The surface our binder covers is mostly helical, with a few loops, and mixes aromatic, aliphatic and charged side chains. It belongs to a Panacea domain-containing protein from Bacillota.

Target sequence: MDEKVGAVTAKMSVMDVAKYFLSKSRPGTKWAVTHLKLQKLVYYAQAWYLALHHELLFDERLEAWAHGPVSPVVYRNYRSYGYREIPPCEDDIDVCDEVKAVLDAVWEVYGHRSARWLEQKTHMERPWKQAREGIPSGRRSRAVIDTSLMEQYYSSLLKSS

We start from a 63-residue minibinder with three helices and an acidic loop after the first.

Starting sequence: MSELDEQELYDRVAELFGGSDDDDDDDGENTPESPQRATRRFIEVAKKLYKERYGPNYPKFFQ

Computed backbone of the complex, before any changes:
């Protein structure tokens, strides 16, 4: 009985994505992960997975908060850390090769940047800006970031590079 | 407590501590085009990692 290799769904929970990045963190260095930074890493994981694979990495929604995209699930699990560095996750997170390549690239490019640098980058990009349309700067909002627009926008960046 | 009240704590942390990291060691140009430069680096890194995992026949979306 031969079974052909089919497409592998790479779906993860948003918490497994967060834990993966925490497993790579190095406290006390620029590779430390605070809650603020974690939210941006999770956002870029979904953004680039959508651009490269045309599928959602995770189903949980992202919201356009004043200081950048936020997963409410990740927020609720890590809000108690406030400004503090989150300890590295010691769990082995099982991640298939296609997902791992995307997450490792996100980590290498963004993981050493400050939360503010990442926030400013998301503020310049269409998916966050569209979700904030009509909302005064700094005003709190739960507007959902459109994943179809995420896919469109970040795919367009791949083509122009 | 409302979900908007939850945002207040997050926003205060971001305002007070979000810029505490020093980003000076990654700025390769005086006026970086942040989206394009980061995108170019992302693509280069992703290609390298895919080639390491799959060899010369890595997935075609990079071809």
């Amino acid at each position: 009985m031969d079974e052909k290799v089919g497409a592998v769904t790479a779906k993860m929970s948003v918490m497994d994505v967060a834990k993966y990045f925490l497993s790579k963190s190095r406290p006390g260095t620029k590779w430390a992960v605070t809650h603020l930074k974690l939210q941006k890493l999770v956002y870029y994981a979904q953004a680039w997975y959508l651009a490269l694979h045309h599928e959602l990495l995770f189903d949980e929604r992202l919201e356009a908060w004043a200081h950048g995209p936020v997963s409410p699930v990740v927020y609720r699990n890590y809000r108690s850390y406030g400004y503090r560095e989150i300890p590295p996750c010691e769990d082995d997170i099982d991640v298939c090769d296609e997902v791992k390549a995307v997450l490792d690239a996100v980590w290498e490019v963004y993981g050493h940047r400050s939360a503010r640098w990442l926030e400013q980058k998301t503020h310049m990009e269409r998916p966050w800006k569209q979700a904030r349309e009509g909302i005064p700067s700094g005003r709190r909002s739960r507007a959902v970031i459109d994943t179809s627009l995420m896919e469109q926008y970040y795919s367009s960046l791949l083509k122009s590079s | 407590m409302s979900e908007l009240d939850e945002q207040e704590l997050y926003d205060r942390v971001a305002e007070l501590f979000g810029g505490s990291d020093d980003d000076d060691d990654d700025d390769g140009e005086n006026t970086p085009e942040s989206p394009q430069r980061a995108t170019r680096r992302f693509i280069e890194v992703a290609k390298k990692l895919y080639k390491e995992r799959y060899g010369p026949n890595y997935p075609k979306f990079f071809q």

Every structure here is a model, and every effect on binding is computed from those models rather than measured. Each trial mutates the incumbent, the best design so far, and is compared with it.

## Trial 1: Tyr10His, Asp11Gln

In the first helix, Tyr10 nestles among target His35, Leu36, Gln39, Trp65, Val70 and Tyr75 and hydrogen-bonds to Lys40, while Asp11 touches target His67. Predicted affinity falls with this pair, and we discard it. The variant cannot be placed reliably. Histidine may fill the pocket poorly, but the mutations are not separated.

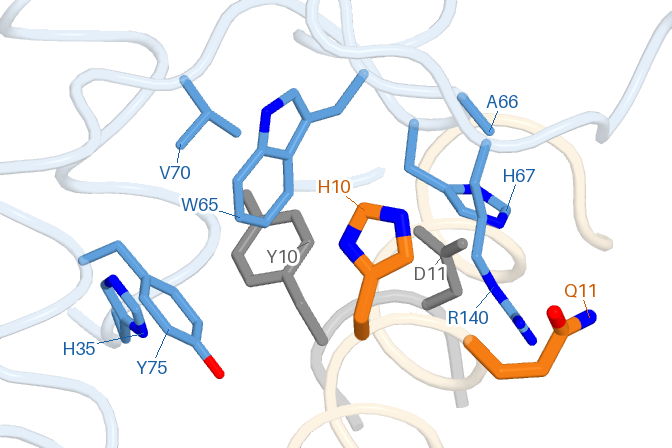
Tyr10His and Asp11Gln, laid onto the earlier pose, with old side chains gray, new ones orange and target residues, including Trp65, His67 and Tyr75, blue. The close-ups each come from a single predicted structure, whose polar contacts are dashed; the text follows the consensus of the predictions, so the two can differ.

## Trial 2: Phe17Trp

Phe17, at the end of that helix, rests against target Tyr83. Predicted binding is about the same, so the incumbent stays. Tryptophan finds only the same partner, suggesting that its extra ring adds little.

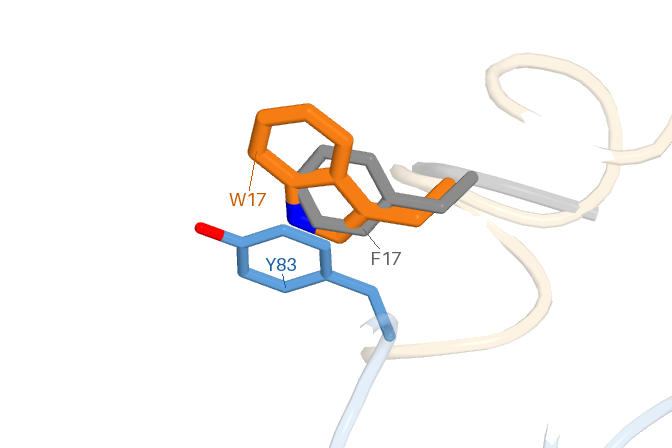
Phe17Trp beside target Tyr83.

## Trial 3: Gln7Trp

Gln7 lies against target Trp65 and Arg140 and hydrogen-bonds to the backbone of Ser141. Replacing it is predicted to destabilize the complex, and we keep glutamine. No dependable pose emerges; a bulky indole probably cannot reproduce the amide's fit.

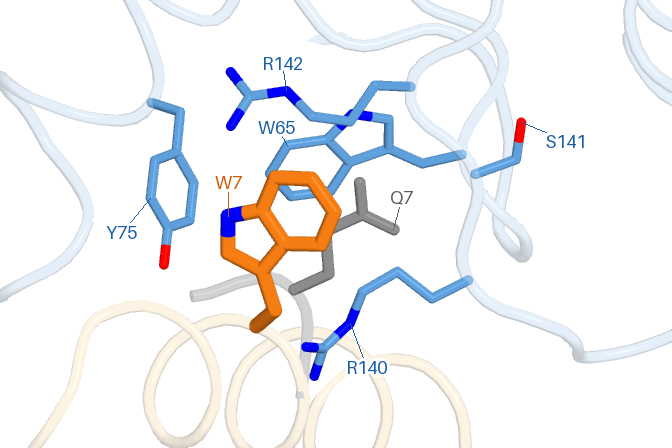
Gln7Trp near target Trp65, Arg140 and Ser141.

## Trial 4: Leu9Gly

Leu9, also in the first helix, has no lasting contact with the target. Predicted affinity rises, giving us a new incumbent. Glycine makes no steady contact either, and binder Glu8 stops packing against target Arg140, so the contacts do not explain the gain.

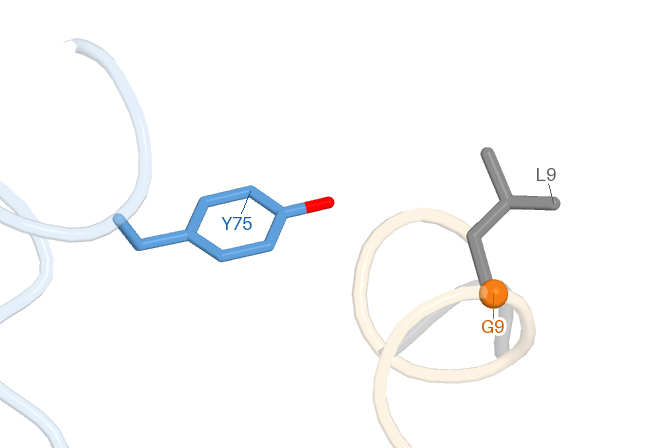
Leu9Gly with target Tyr75.

## Trial 5: Gln7Glu, Lys48Gln

We pair a change at Gln7, the partner of target Ser141, with one at Lys48, which makes no regular target contact from the second helix. Predicted binding is much weaker, and both are dropped. The model finds no trustworthy pose. Glutamate cannot donate a hydrogen bond as glutamine does, which may matter, though Lys48Gln could contribute.

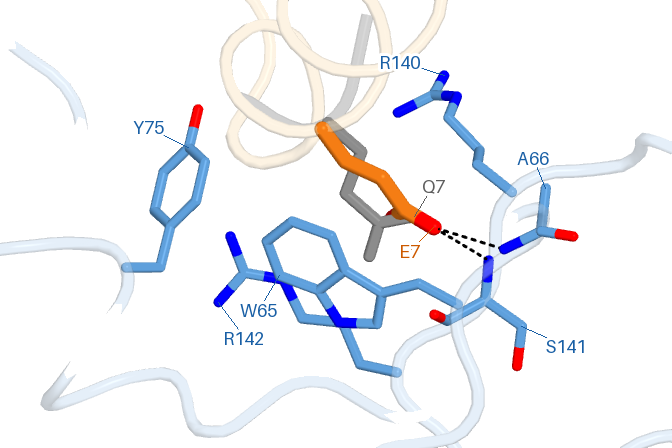
Gln7Glu near target Trp65, Arg140 and Ser141.

## Trial 6: Glu3Arg, Leu4Gln, Asp21Glu

Glu3 forms a salt bridge with target Arg142, and Leu4 lies along target residues 140 to 142. In the loop, Asp21 engages target Arg113, Ser114 and Trp117. The combination is computed to be unfavorable and is rejected. The binder shifts, Arg3 sits near the like-charged target Arg142, and Gln4 and Glu21 lose steady contact. Any of these could be responsible.

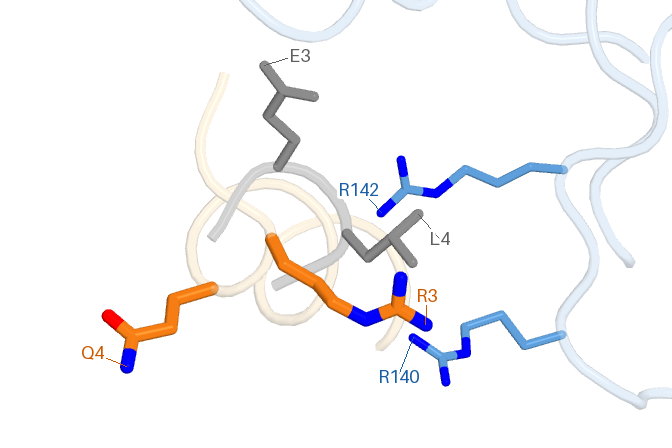
Leu4Gln and Glu3Arg by target Arg140 and Arg142, with the old binder laid onto the new pose.

## Trial 7: Gln7Arg

Here Gln7 changes alone, from its place against target Trp65, Arg140 and Ser141. Predicted affinity falls, so glutamine remains. Arginine brings positive charge near target Arg140, the pose moves, and binder Glu3 loses its salt bridge. Since aromatic, acidic and basic replacements all appear in poorer designs, the site seems to suit a neutral amide.

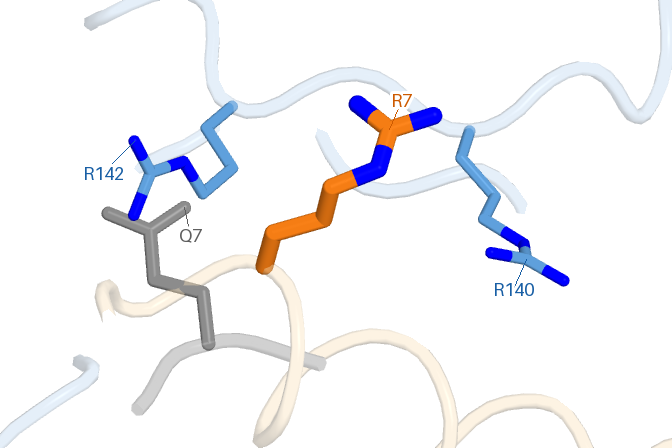
Gln7Arg by target Arg140 and Arg142, with the old binder laid onto the new pose.

## Trial 8: Pro35Phe

Pro35, early in the second helix, touches target Lys121 and Met124. The mutation is predicted to stabilize the complex and joins the incumbent. Phenylalanine keeps both partners and also reaches target Trp117 and Gln120. Covering more of that helix face probably outweighs a few polar contacts lost elsewhere.

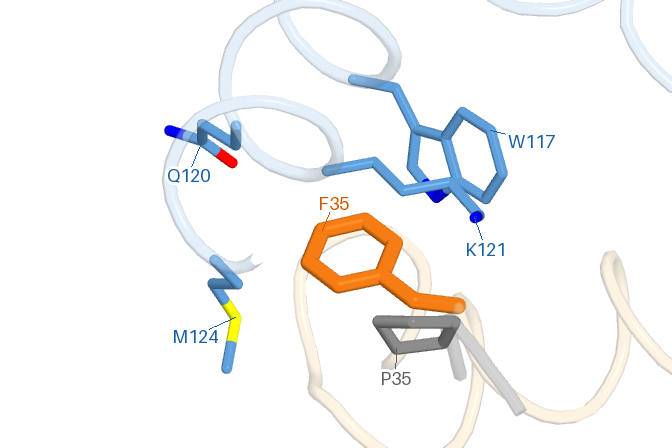
Pro35Phe against target Trp117, Gln120, Lys121 and Met124.

## Trial 9: Glu8Arg

Glu8, in the first helix, again leans on target Arg140. Reversing its charge leaves predicted affinity essentially unchanged, and we keep glutamate. Arginine still packs there, perhaps offsetting the repulsion.

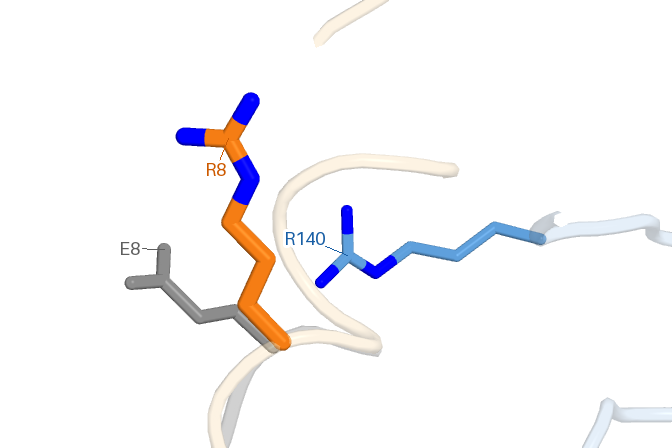
Glu8Arg beside target Arg140.

## Trial 10: Val13Ile, Tyr50Phe

Val13 contacts target Leu36, Gly82 and Tyr83. On the second helix, Tyr50 touches target His53, Ala101 and Val102, hydrogen-bonding to the histidine. Predicted binding is stronger, and both mutations carry forward. Isoleucine keeps the same neighbors, while phenylalanine gives up the hydrogen bond and adds target Leu52. Better nonpolar packing at either site could account for this.

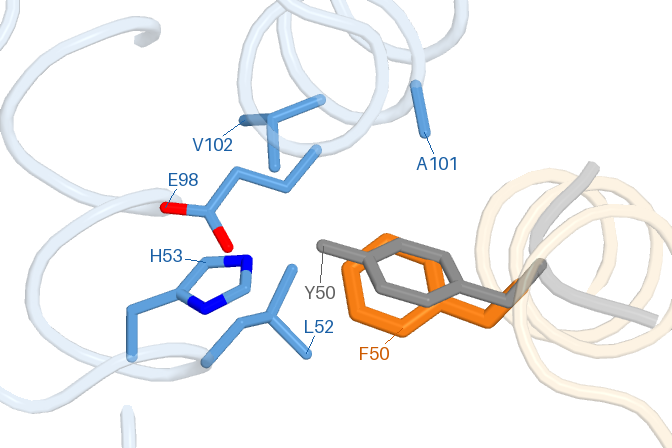
Tyr50Phe among target Leu52, His53, Ala101 and Val102.

## Trial 11: Asp27His, Thr39Ile

Loop residue Asp27 makes a backbone hydrogen bond with target Arg113. Thr39, in the second helix, meets target Trp48 and Leu157 and hydrogen-bonds to Lys121. Together the mutations are computed to be unfavorable, and the incumbent stands. His27 disengages and Ile39 keeps only target Leu157, so either may be costly.

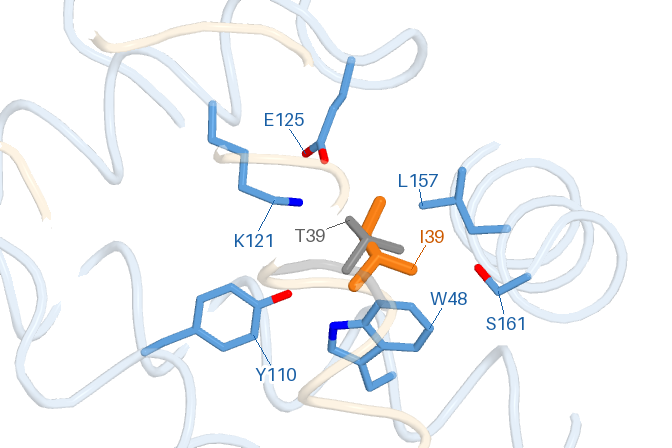
Thr39Ile near target Trp48, Lys121 and Leu157.

## Trial 12: Glu6His

Glu6 holds target Tyr75 through a backbone hydrogen bond. The mutation is computed to be roughly neutral and is not kept. Histidine preserves the bond and adds packing on that tyrosine, which suggests the side chain matters little here.

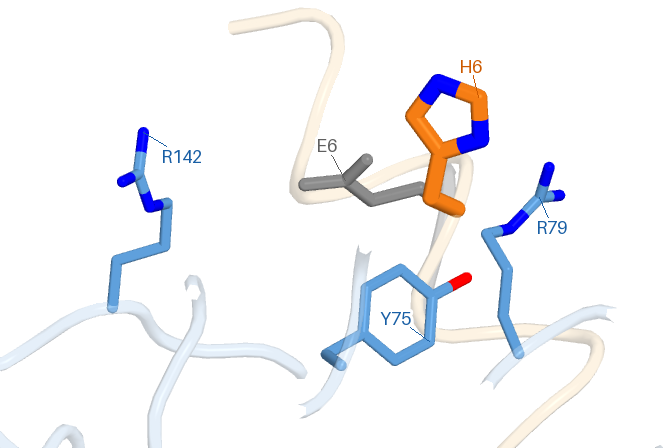
Glu6His near target Tyr75, Arg79 and Arg142.

## Trial 13: Ala46Met, Tyr54Arg

In the second helix, Ala46 only grazes target Ala105, and Tyr54 brushes target His53 and Glu98. Predicted affinity falls, so neither mutation survives. Methionine reaches target Leu52, Ala101, Val102 and Ala105, but binder Val45 and Leu49 each lose a contact, and Arg54 finds no steady partner. Methionine may be wedging the helices apart, although arginine could share the blame.

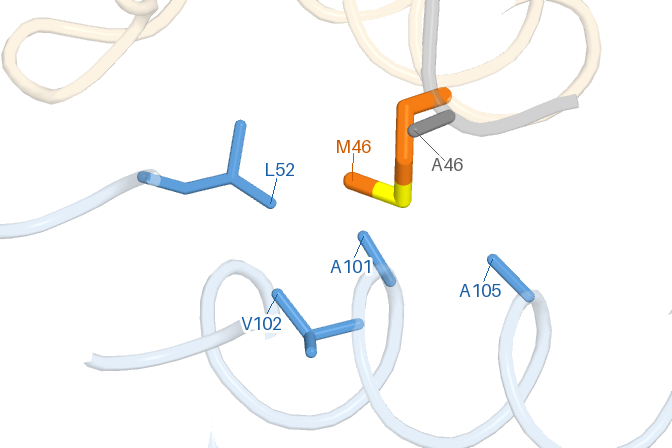
Ala46Met among target Leu52, Ala101, Val102 and Ala105.

## Trial 14: Glu15Met, Phe62Tyr

Glu15 touches target His67 and makes a backbone hydrogen bond with Arg116. Phe62, in the third helix, sits on target Leu52 and Leu158. This pair is predicted to destabilize the complex, and we set it aside. Met15 retains only the backbone bond, and Tyr62 loses both leucines. A hydroxyl may suit that greasy patch poorly, but its effect is not isolated.

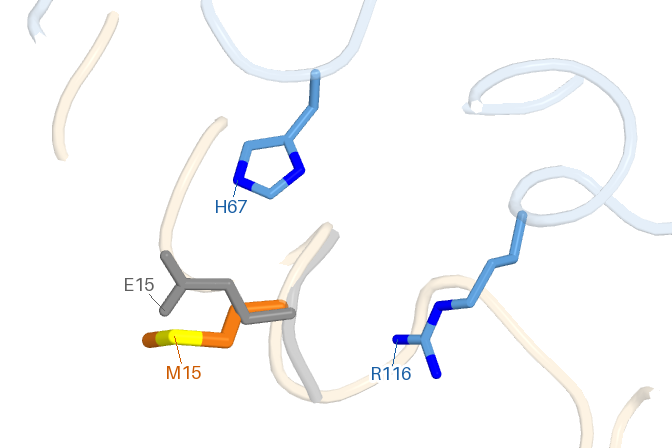
Glu15Met by target His67 and Arg116.

## Trial 15: Tyr10Phe, Asp26Pro, Asn30Pro

Tyr10 occupies its pocket, hydrogen-bonded to target Lys40. In the loop, Asp26 has no steady partner and Asn30 touches target Trp117 and Gln120. Predicted affinity rises, and all three enter the incumbent. Phe10 keeps the pocket's packing without the hydrogen bond, Pro26 stays free, and Pro30 inherits the asparagine's partners. Binder Asp21 gains bonds to target Arg113 and Ser114. The prolines may steady the loop, though we cannot divide the credit.

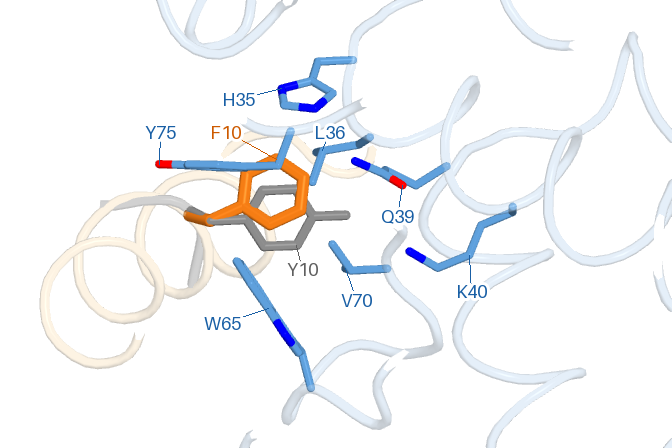
Tyr10Phe among target His35, Leu36, Lys40, Trp65, Val70 and Tyr75.

## Trial 16: Asp21His, Glu29Gly

Asp21 now bridges to target Arg113, hydrogen-bonds to Ser114 and touches Trp117, which binder Glu29 just skims. Predicted binding is far weaker, and the variant is discarded. His21 holds none of those partners, while Gly29 remains marginal. Losing the carboxylate is the likelier cause, though glycine may also loosen the loop.

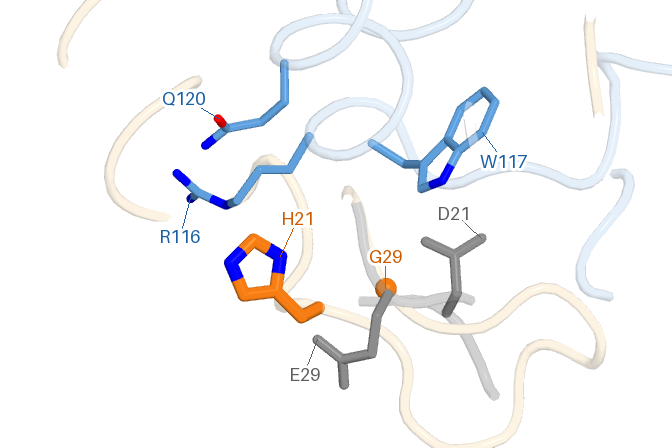
Asp21His and Glu29Gly near target Arg116, Trp117 and Gln120, with the old binder laid onto the new pose.

## Trial 17: Thr39Leu

Thr39 still packs against target Trp48 and Leu157 and bonds to Lys121. The mutation is computed to be unfavorable, and threonine stays. Leucine preserves the packing but, like isoleucine, lacks the hydrogen bond, pointing to a role for the hydroxyl.

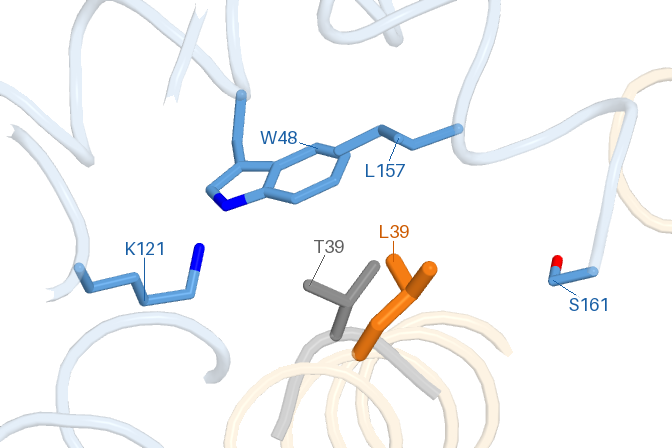
Thr39Leu near target Trp48, Lys121 and Leu157.

## What this target wants

The best design comes from trial 15 and carries Leu9Gly, Tyr10Phe, Val13Ile, Asp26Pro, Asn30Pro, Pro35Phe and Tyr50Phe. Its predicted binding is far stronger than the starting design's, with a confidently modelled interface.

Final sequence: MSELDEQEGFDRIAELFGGSDDDDDPDGEPTPESFQRATRRFIEVAKKLFKERYGPNYPKFFQ

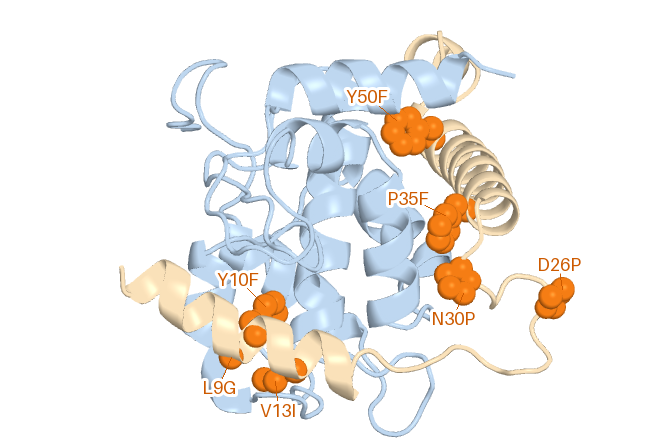
The final complex, with the target pale blue, the binder pale orange and side chains that differ from the start as orange spheres.

The predictions favor nonpolar side chains across several patches. Binder Phe10 fills the pocket by target Trp65, while Ile13 and an aromatic at 17 cover target Tyr83. Binder Phe35 spans the helix from target Trp117 to Met124, and Phe42, Phe50, Phe61 and Phe62 gather around target Leu52.

They also favor a few particular polar groups on the binder: a neutral amide at 7, a small hydroxyl side chain at 39, and probably a short carboxylate at 21. Binder positions 6 and 8 look more forgiving.

The predictions argue against bulk or charge at 7 and purely hydrocarbon side chains at 39. More tentatively, since these come from combined mutations, they discourage positive charge at 3, histidine at 10, a large residue at 46 and a hydroxyl at 62.